# Fitting a nanobody to a patch of mixed chemistry

How do you cover a surface where greasy side chains, exposed backbone and charged groups lie side by side? Burying the first is rewarding, but the others give up water only at a price. That is the problem posed by our site on the putative phenylalanyl-tRNA synthetase beta chain of Entamoeba histolytica. Every structure and outcome here comes from computation, and none from an assay.

The target, possibly a single domain: MPTISCDSKYLFKLIGKEFTEKEFDEVCFQYGIELDDVVEEEGKTIYKIEVGANRYDLLCVEGIAICLKTFLKMREFPKYTVKSV

The starting nanobody: QVQLQESGGGLVQAGGSLRLSCAASGRTDSILGMAWFRQTPGKEREFVAAIDLERGRPLYADSVKGRLTISRGNAKNTVSLQMNVLKPDDTAVYYCAAIVEEENELYYYWGQGTQVTVSS

Modelled complex:
């Protein structure tokens, strides 16, 4: 199963939210991908994310970010606003 | 080990359309998906769209939904980007990328880019 090496600052910028390692590990678990490792490389914090062979929409950092961003928005649903008394 | 050839860029009036194409050659058996990025001078390279080659499932940046369409081309390891209702803000160099698995890790291989210029 392929692993994607993601610069954490770039990944969180694309998602639009900062995470601790524990928070991100939980989001990955809930979504169905795996945070395999967090390493320091050349002064950058790299998240190594393993994706399932059948998750072809998750082939890159940008794909992961878009899918997780959408997933997090969906956890806020359903919600609606009552306009009248 | 993967070479990418973009085509279809050019000058177009606002409101017009262009179709970009990209073909991969070389060691293509490890390509899992293909993508389009764009870059304007002075800005970081921006993700536009990606598509997996096996199932043809597209993925789009929010900024381009509804106007740009990525699809697999007729030939193997070929993708296109249909660009409709173009705006001056769409002016950029458009890069094709191949998403390649090597030693159980995924990497981008990049094309040389093709210029798209949208005049007002």
């Amino acid at each position: 199963m392929p692993t994607i090496s993601c610069d954490s600052k770039y990944l969180f910028k694309l998602i639009g939210k900062e995470f601790t390692e524990k928070e991100f590990d939980e989001v990955c678990f809930q979504y169905g991908i795996e945070l395999d490792d967090v390493v320091e490389e050349e002064g950058k914090t790299i998240y190594k994310i393993e994706v399932g062979a059948n998750r072809y929409d998750l082939l890159c950092v940008e794909g992961i970010a878009i899918c997780l961003k959408t997933f997090l928005k969906m956890r806020e649903f359903p919600k609606y606003t009552v306009k009248s008394v | 080990q993967v070479q990418l050839q973009e085509s279809g860029g050019g000058l177009v009036q606002a409101g017009g359309s262009l179709r970009l194409s990209c073909a991969a050659s070389g060691r293509t058996d490890s390509i899992l998906g293909m993508a389009w990025f764009r870059q304007t001078p002075g800005k970081e390279r921006e993700f536009v769209a990606a598509i997996d080659l096996e199932r043809g499932r597209p993925l789009y940046a929010d900024s381009v939904k509804g106007r740009l369409t990525i699809s697999r081309g007729n030939a193997k390891n070929t993708v296109s980007l249909q660009m409709n209702v173009l705006k001056p803000d769409d002016t950029a160099v458009y890069y094709c990328a191949a998403i390649v698995e090597e030693e159980n890790e995924l990497y981008y291989y990049w094309g040389q880019g093709t210029q798209v210029t949208v005049s007002s």

Numbering is sequential along each chain, with no antibody scheme. Initially, the binder's CDR3 runs along the target's N-terminus, CDR2 meets target Tyr56, and framework phenylalanines cover target Glu62 and Ile66. We compare each variant with the best design so far, the reference. Replacements are always in the binder.

## Leucine in place of Ile99

With this replacement, the predicted association deteriorates. Binder Ile99 rests against target Leu59 and Cys60, while the variant cannot be placed reliably. The two side chains are isomers, so shape may matter here.

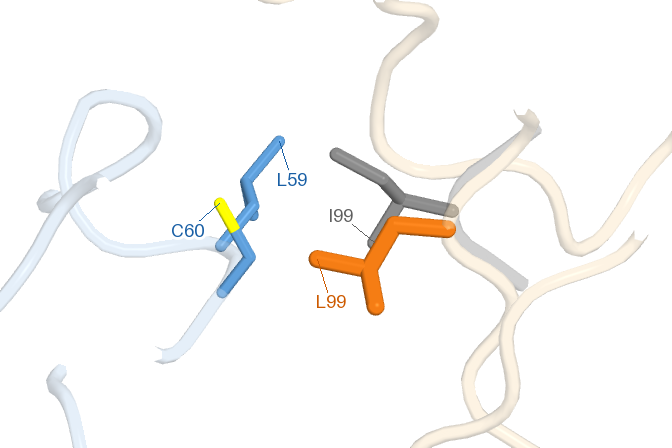
Leucine (orange) in place of Ile99 (gray), overlaid on the earlier pose beside target Leu59 and Cys60 (blue). These views use one predicted model apiece and draw its polar contacts as dashes; the description keeps to bonds found in a majority of the models.

## Serine in place of Glu103, arginine in place of Tyr108

Carrying both, the binder is improved in predicted binding and becomes the reference. The pose shifts. Binder position 103, previously unengaged, forms a backbone hydrogen bond to target Ser5, and binder Glu101 reaches target Pro2 and Thr3. Arg108 has no steady partner, whereas the tyrosine touched target Cys60 and Glu62. We cannot divide the credit.

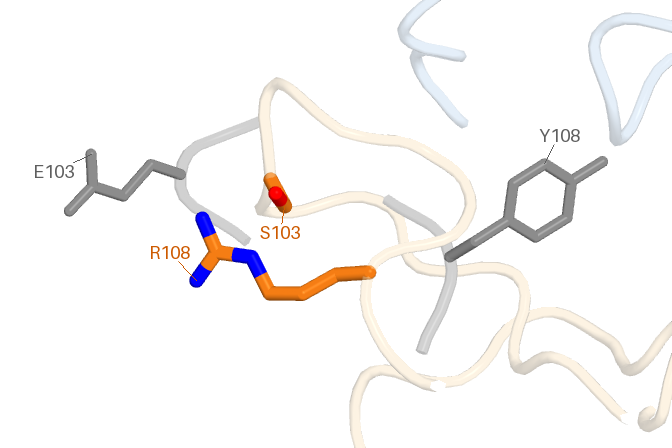
Serine in place of Glu103 and arginine in place of Tyr108, with the old binder overlaid on the new pose.

## Glutamate in place of Asp52, leucine in place of Glu101

For this variant, we'd expect much weaker binding than the reference's. Binder Asp52 lies against target Tyr56 and Leu59, and Glu101 hydrogen-bonds to the backbone of target Thr3, which a leucine side chain cannot do. No dependable pose emerges.

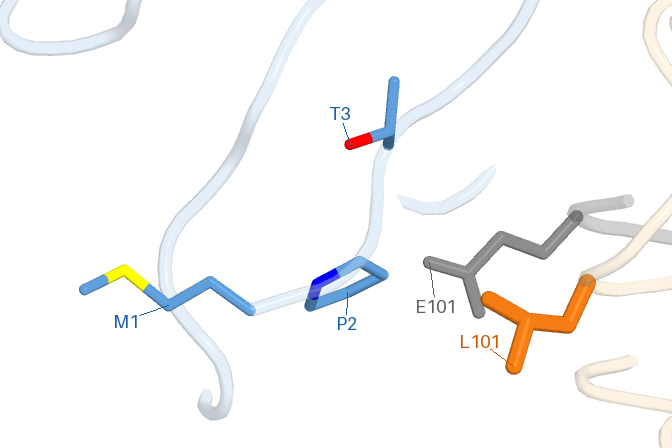
Leucine in place of Glu101, overlaid on the earlier pose near target Met1, Pro2 and Thr3.

## Tyrosine in place of Arg55, leucine in place of Glu101

After these replacements, the modelled binder holds on far more loosely, and its placement is uncertain. Binder Arg55 had both touched and hydrogen-bonded to target Tyr56. Leucine at 101 is the shared suspect in these two setbacks, but neither isolates it.

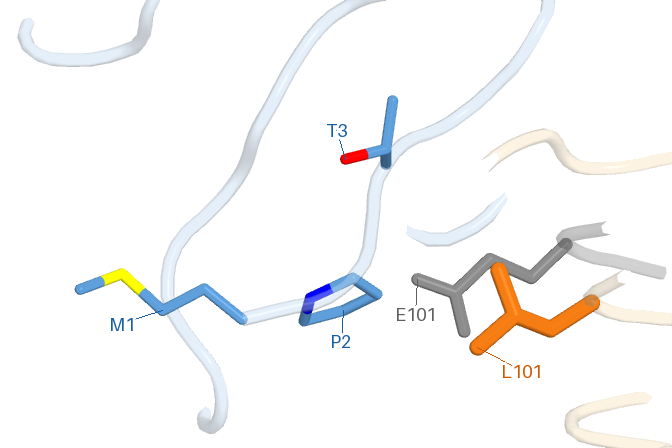
Leucine in place of Glu101, superimposed on the earlier pose beside target Met1, Pro2 and Thr3.

## Tyrosine in place of Leu106

This replacement is expected to weaken binding. Binder Leu106 sits among target Ile4, Cys60 and Val61, and the variant finds no reliable pose. Perhaps this particular arrangement leaves too little room for a ring.

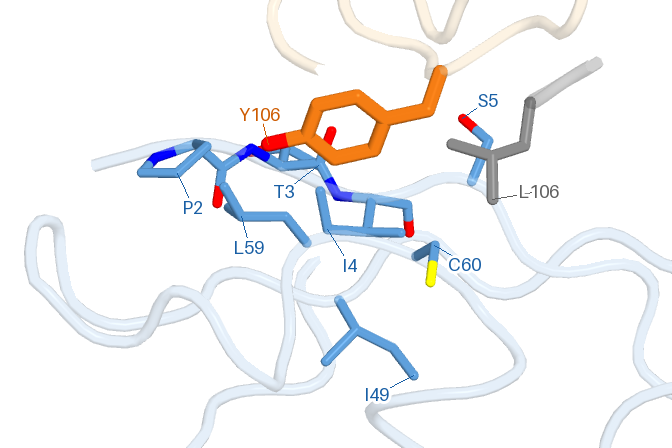
Tyrosine in place of Leu106, overlaid on the earlier pose near target Ile4, Leu59 and Cys60.

## Methionine in place of Arg57, lysine in place of Tyr107

With this pair, the computed association improves, giving a new reference. Binder Arg57 touched target Tyr56 and Tyr107 hydrogen-bonded to target Glu62, yet neither successor has a lasting contact. Instead the pose shifts again: binder Phe37 returns to target Glu62, and binder Phe47 and Leu59 meet target Ile66. That packing may outweigh the hydrogen bonds lost from binder positions 101, 103, 104 and 107.

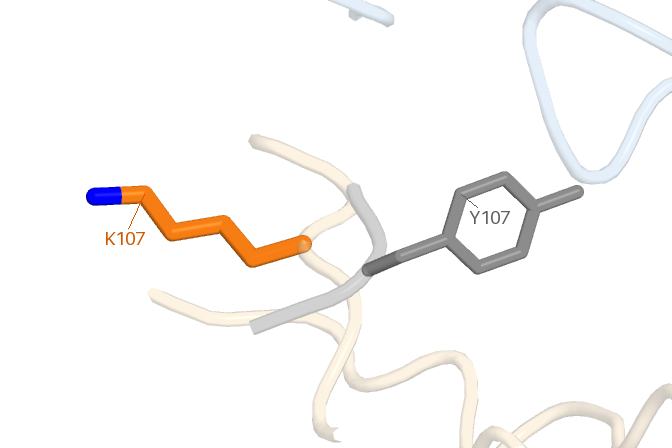
Lysine in place of Tyr107, with the old binder overlaid on the new pose.

## Glycine in place of Arg55

Carrying glycine here, the binder is impaired in predicted binding. Arginine lies against target Tyr56, and glycine offers nothing comparable. The ring probably benefits from that cover, although added loop flexibility could also contribute.

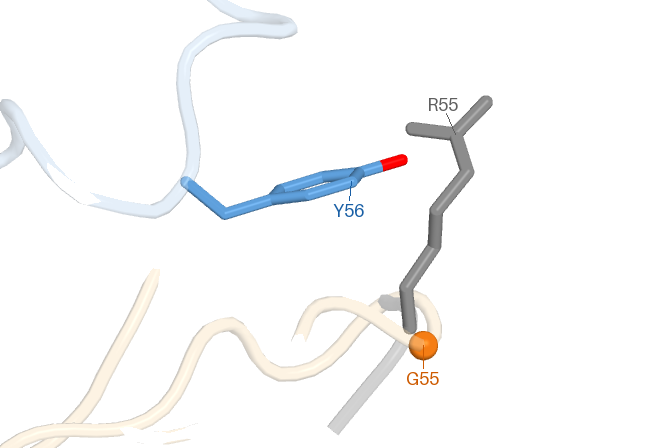
Glycine in place of Arg55, beside target Tyr56.

## Tyrosine in place of Leu106, on the current reference

For this variant, we'd expect stronger binding, and it becomes the reference. Tyrosine keeps leucine's contacts with target Pro2, Ile4 and Leu59 and its backbone pairing with target Thr3, and also reaches target Val51. Binder Asn104 loses a hydrogen bond and Glu105 a salt bridge. Why does the same replacement now help? Position 106 has different neighbours since the pose shifted, and these apparently accommodate a ring.

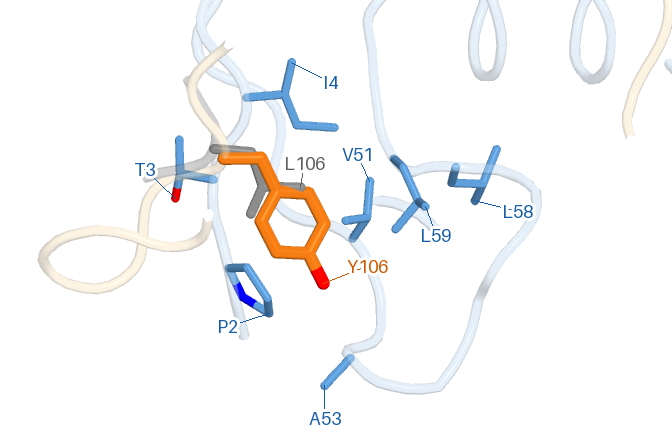
Tyrosine in place of Leu106, among target Pro2, Thr3, Ile4, Val51 and Leu59.

## Histidine in place of Gly33

After this CDR1 replacement, the binder is predicted to hold on far more loosely. Glycine only grazes target Leu59; histidine presses against it and hydrogen-bonds to the backbone of target Tyr56. Other contacts appear too, but binder Ile99 leaves target Leu59 and Asn104 releases target Met1. The added bulk may displace more valuable interactions.

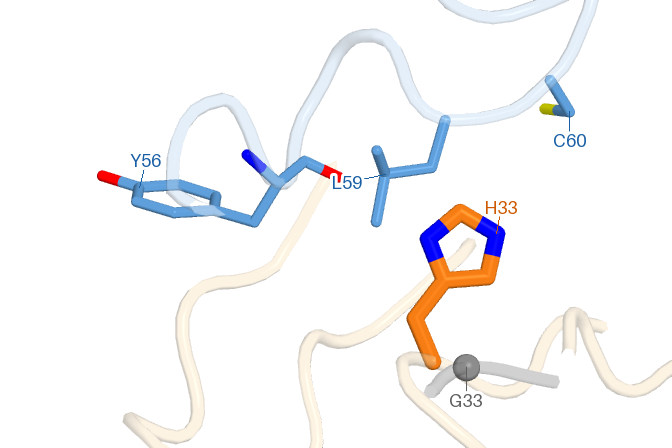
Histidine in place of Gly33, beside target Tyr56, Leu59 and Cys60.

## Leucine in place of Tyr106, glutamine in place of Arg108

Together these are expected to weaken binding. Leucine falls short of target Val51. In the reference, binder Arg108 now forms a salt bridge with target Glu62, which neutral glutamine merely brushes. Either loss could be responsible.

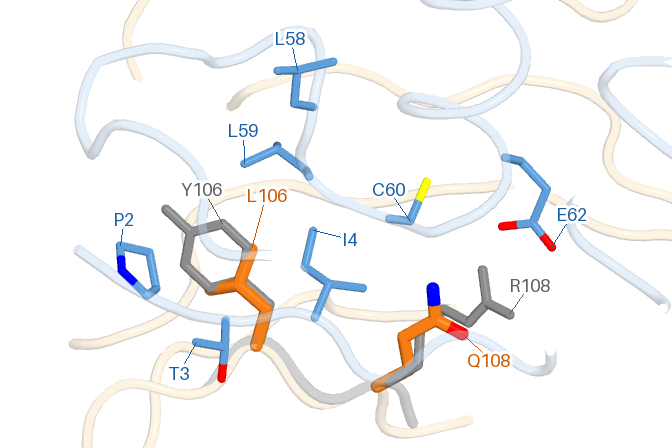
Leucine in place of Tyr106 and glutamine in place of Arg108, near target Ile4, Leu59 and Glu62.

## Proline in place of Glu105, leucine in place of Arg108

With these two, the predicted association deteriorates sharply, leaving no trustworthy pose. Binder Glu105 only skims target Thr3 and Lys48, but proline could distort the backbone just before Tyr106. Leucine, meanwhile, cannot pair with the charge of target Glu62.

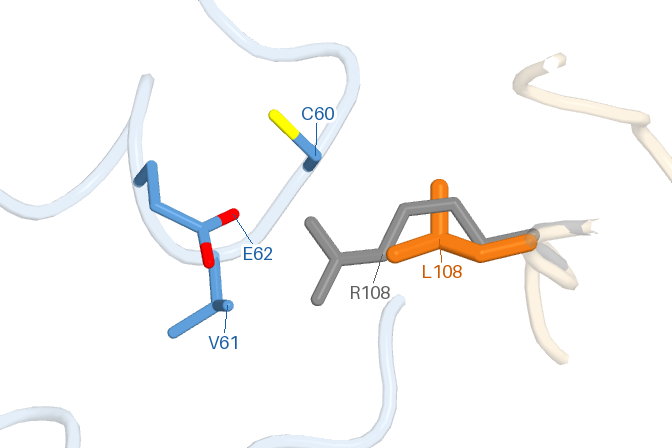
Leucine in place of Arg108, overlaid on the earlier pose beside target Cys60, Val61 and Glu62.

## Threonine in place of Arg108

Carrying threonine, the binder is greatly impaired in computed binding. The salt bridge to target Glu62 gives way to a hydrogen bond with the backbone of target Leu59. The pose shifts, separating binder Tyr106 from target Val51 and binder Leu59 from target Ile66. This lone replacement suggests that arginine helps hold the whole arrangement.

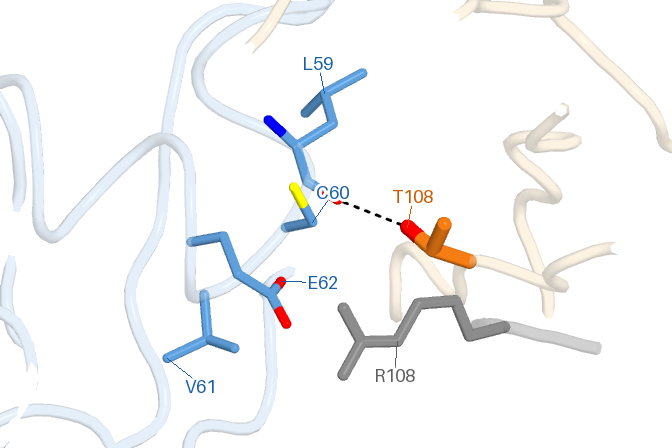
Threonine in place of Arg108, near target Leu59, Cys60 and Glu62.

## Isoleucine in place of Glu54

For this variant, we'd expect stronger binding, and we carry it forward as the reference. Glutamate has no steady partner, whereas isoleucine settles against target Tyr56. A nonpolar side chain plausibly covers that ring without the cost of dehydrating a charge.

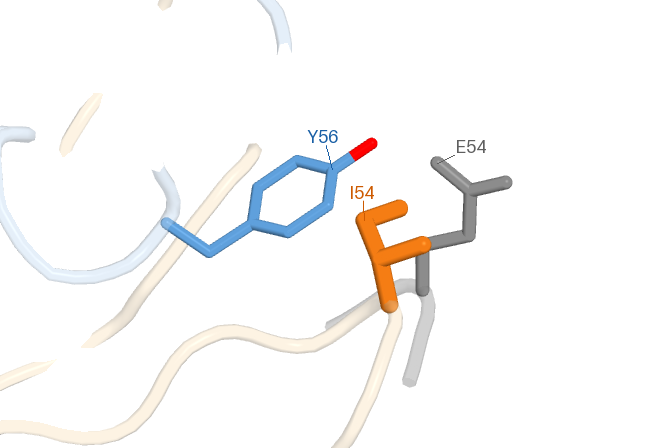
Isoleucine in place of Glu54, beside target Tyr56.

## Arginine in place of Met57, tyrosine in place of Arg108

After these two reversions, the modelled binder holds on far more loosely. Where methionine was unengaged, arginine touches target Asp57 but also approaches the target's own Arg55, a like charge. Tyrosine touches target Cys60 and forfeits the salt bridge to target Glu62. Both electrostatic changes could hurt.

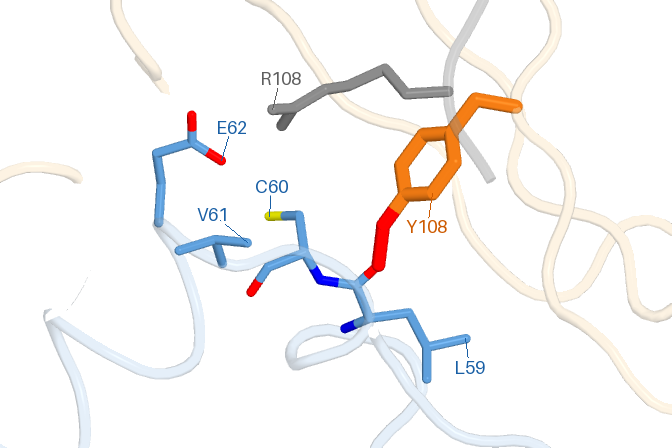
Tyrosine in place of Arg108, near target Leu59, Cys60 and Glu62.

## Isoleucine in place of Arg55, asparagine in place of Arg108

This pair is expected to weaken binding greatly. It removes the binder arginines that cover target Tyr56 and pair with target Glu62. With the resulting pose uncertain, we cannot say what either newcomer touches.

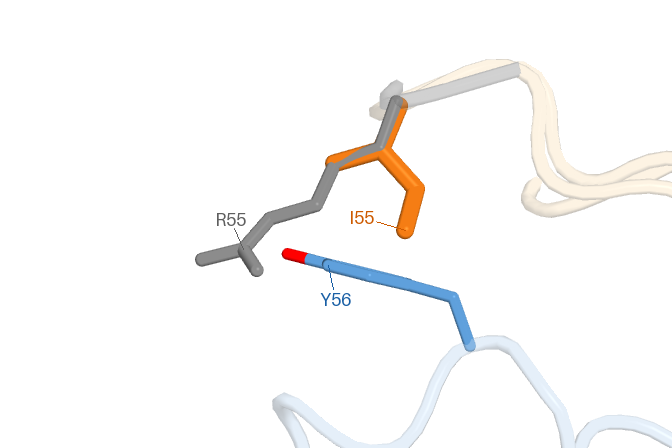
Isoleucine in place of Arg55, overlaid on the earlier pose beside target Tyr56.

## Glutamate in place of Asp52, histidine in place of Tyr106

With both, the predicted association deteriorates markedly. Glutamate keeps aspartate's contact with target Tyr56. Histidine gains a hydrogen bond to the backbone of target Leu59 but loses target Pro2 and Val51, and binder Leu32 leaves target Leu59. A smaller, more polar ring may suit this greasy pocket poorly, though glutamate could share the blame.

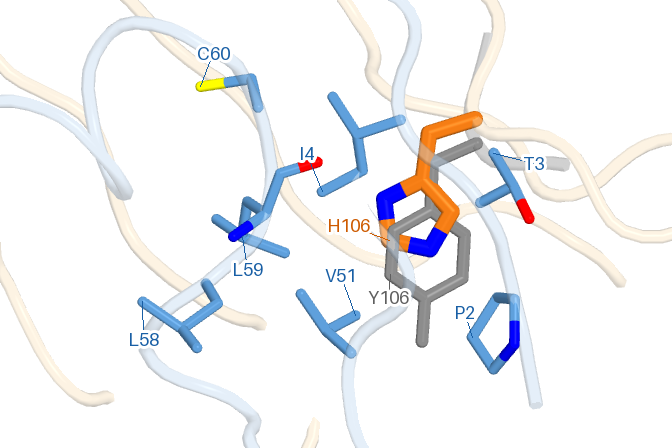
Histidine in place of Tyr106, near target Pro2, Ile4, Val51 and Leu59.

## Aspartate in place of Asn104, arginine in place of Tyr106

Carrying these, the binder is impaired in predicted binding. Aspartate lacks asparagine's side-chain donor and loses the hydrogen bond to the backbone of target Met1. Arginine bonds to the backbone of target Leu58 and Leu59 but gives up tyrosine's packing against target Val51 and Leu59. The new polar contacts apparently do not compensate.

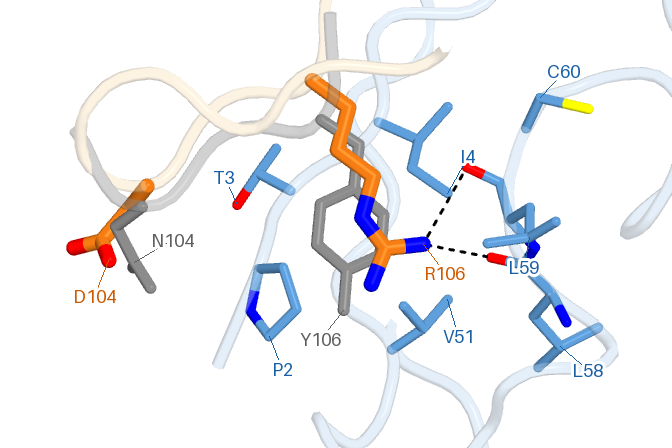
Arginine in place of Tyr106 and aspartate in place of Asn104, near target Thr3, Leu58 and Leu59.

## Phenylalanine in place of Arg55 and of Tyr106

For this variant, we'd expect far weaker binding. The original residues engage target Tyr56 and the pocket around target Ile4, respectively; the variant has no convincing pose. Position 106 loses only a hydroxyl, but the accompanying replacement prevents us from judging that group's worth.

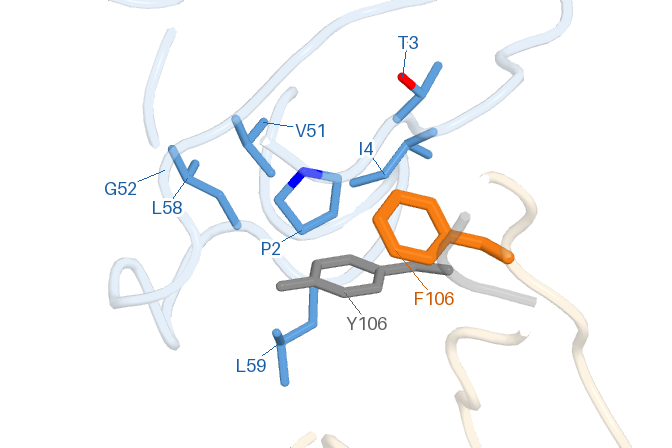
Phenylalanine in place of Tyr106, overlaid on the earlier pose near target Pro2, Ile4, Val51 and Leu59.

## Leucine in place of Tyr106

After this replacement alone, the binder is predicted to hold on far more loosely. Target Val51 is again out of reach, and binder Leu32 leaves target Leu59. Binder Glu105 regains its salt bridge with target Lys48, apparently to little avail. The contacts do not explain why the drop exceeds that of the earlier leucine and glutamine pair.

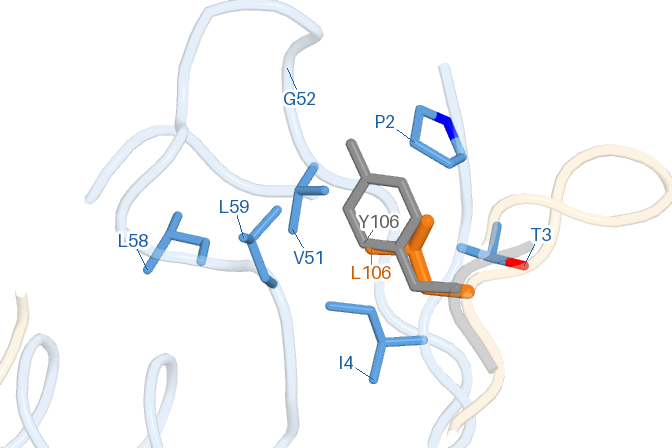
Leucine in place of Tyr106, near target Pro2, Ile4, Val51 and Leu59.

## What this target wants

The best design is the reference that gained Ile54 and also carries Met57, Ser103, Tyr106, Lys107 and Arg108. Its predicted binding is far better than the starting nanobody's, with a confidently modelled interface.

Its sequence: QVQLQESGGGLVQAGGSLRLSCAASGRTDSILGMAWFRQTPGKEREFVAAIDLIRGMPLYADSVKGRLTISRGNAKNTVSLQMNVLKPDDTAVYYCAAIVEESNEYKRYWGQGTQVTVSS

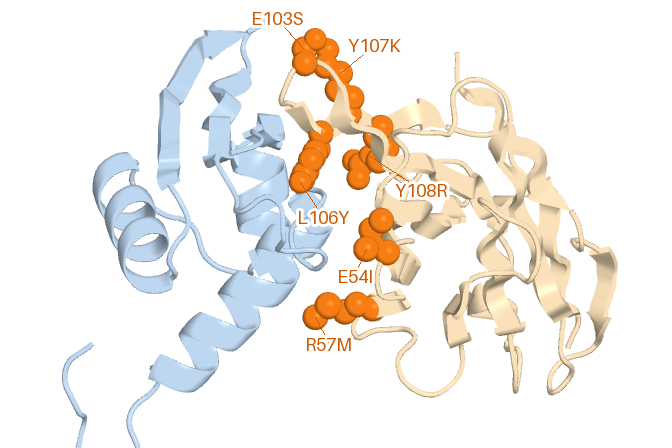
The final complex, with the target pale blue, the binder pale orange and side chains that differ from the start as orange spheres.

The predictions favor a CDR3 that pairs its backbone with target Thr3 through Asn104 and Tyr106. In this pose, they favor tyrosine at 106, spanning target Pro2, Ile4, Val51 and Leu59, and arginine at 108, opposite target Glu62. They favor surrounding target Tyr56 with binder Asp52, a nonpolar Ile54 and a long Arg55. Binder Leu32 and Ile99 cover target Leu59, while binder Phe37, Phe47 and Leu59 cover the helical surface at target Glu62 and Ile66.

They disfavor bulk at binder position 33, leucine at 99, glycine at 55, neutral side chains at 108 once the salt bridge has formed, and trading the packing at 106 for extra hydrogen bonds. These preferences belong to this pose, so when the binder shifts, a rejected replacement may deserve another look.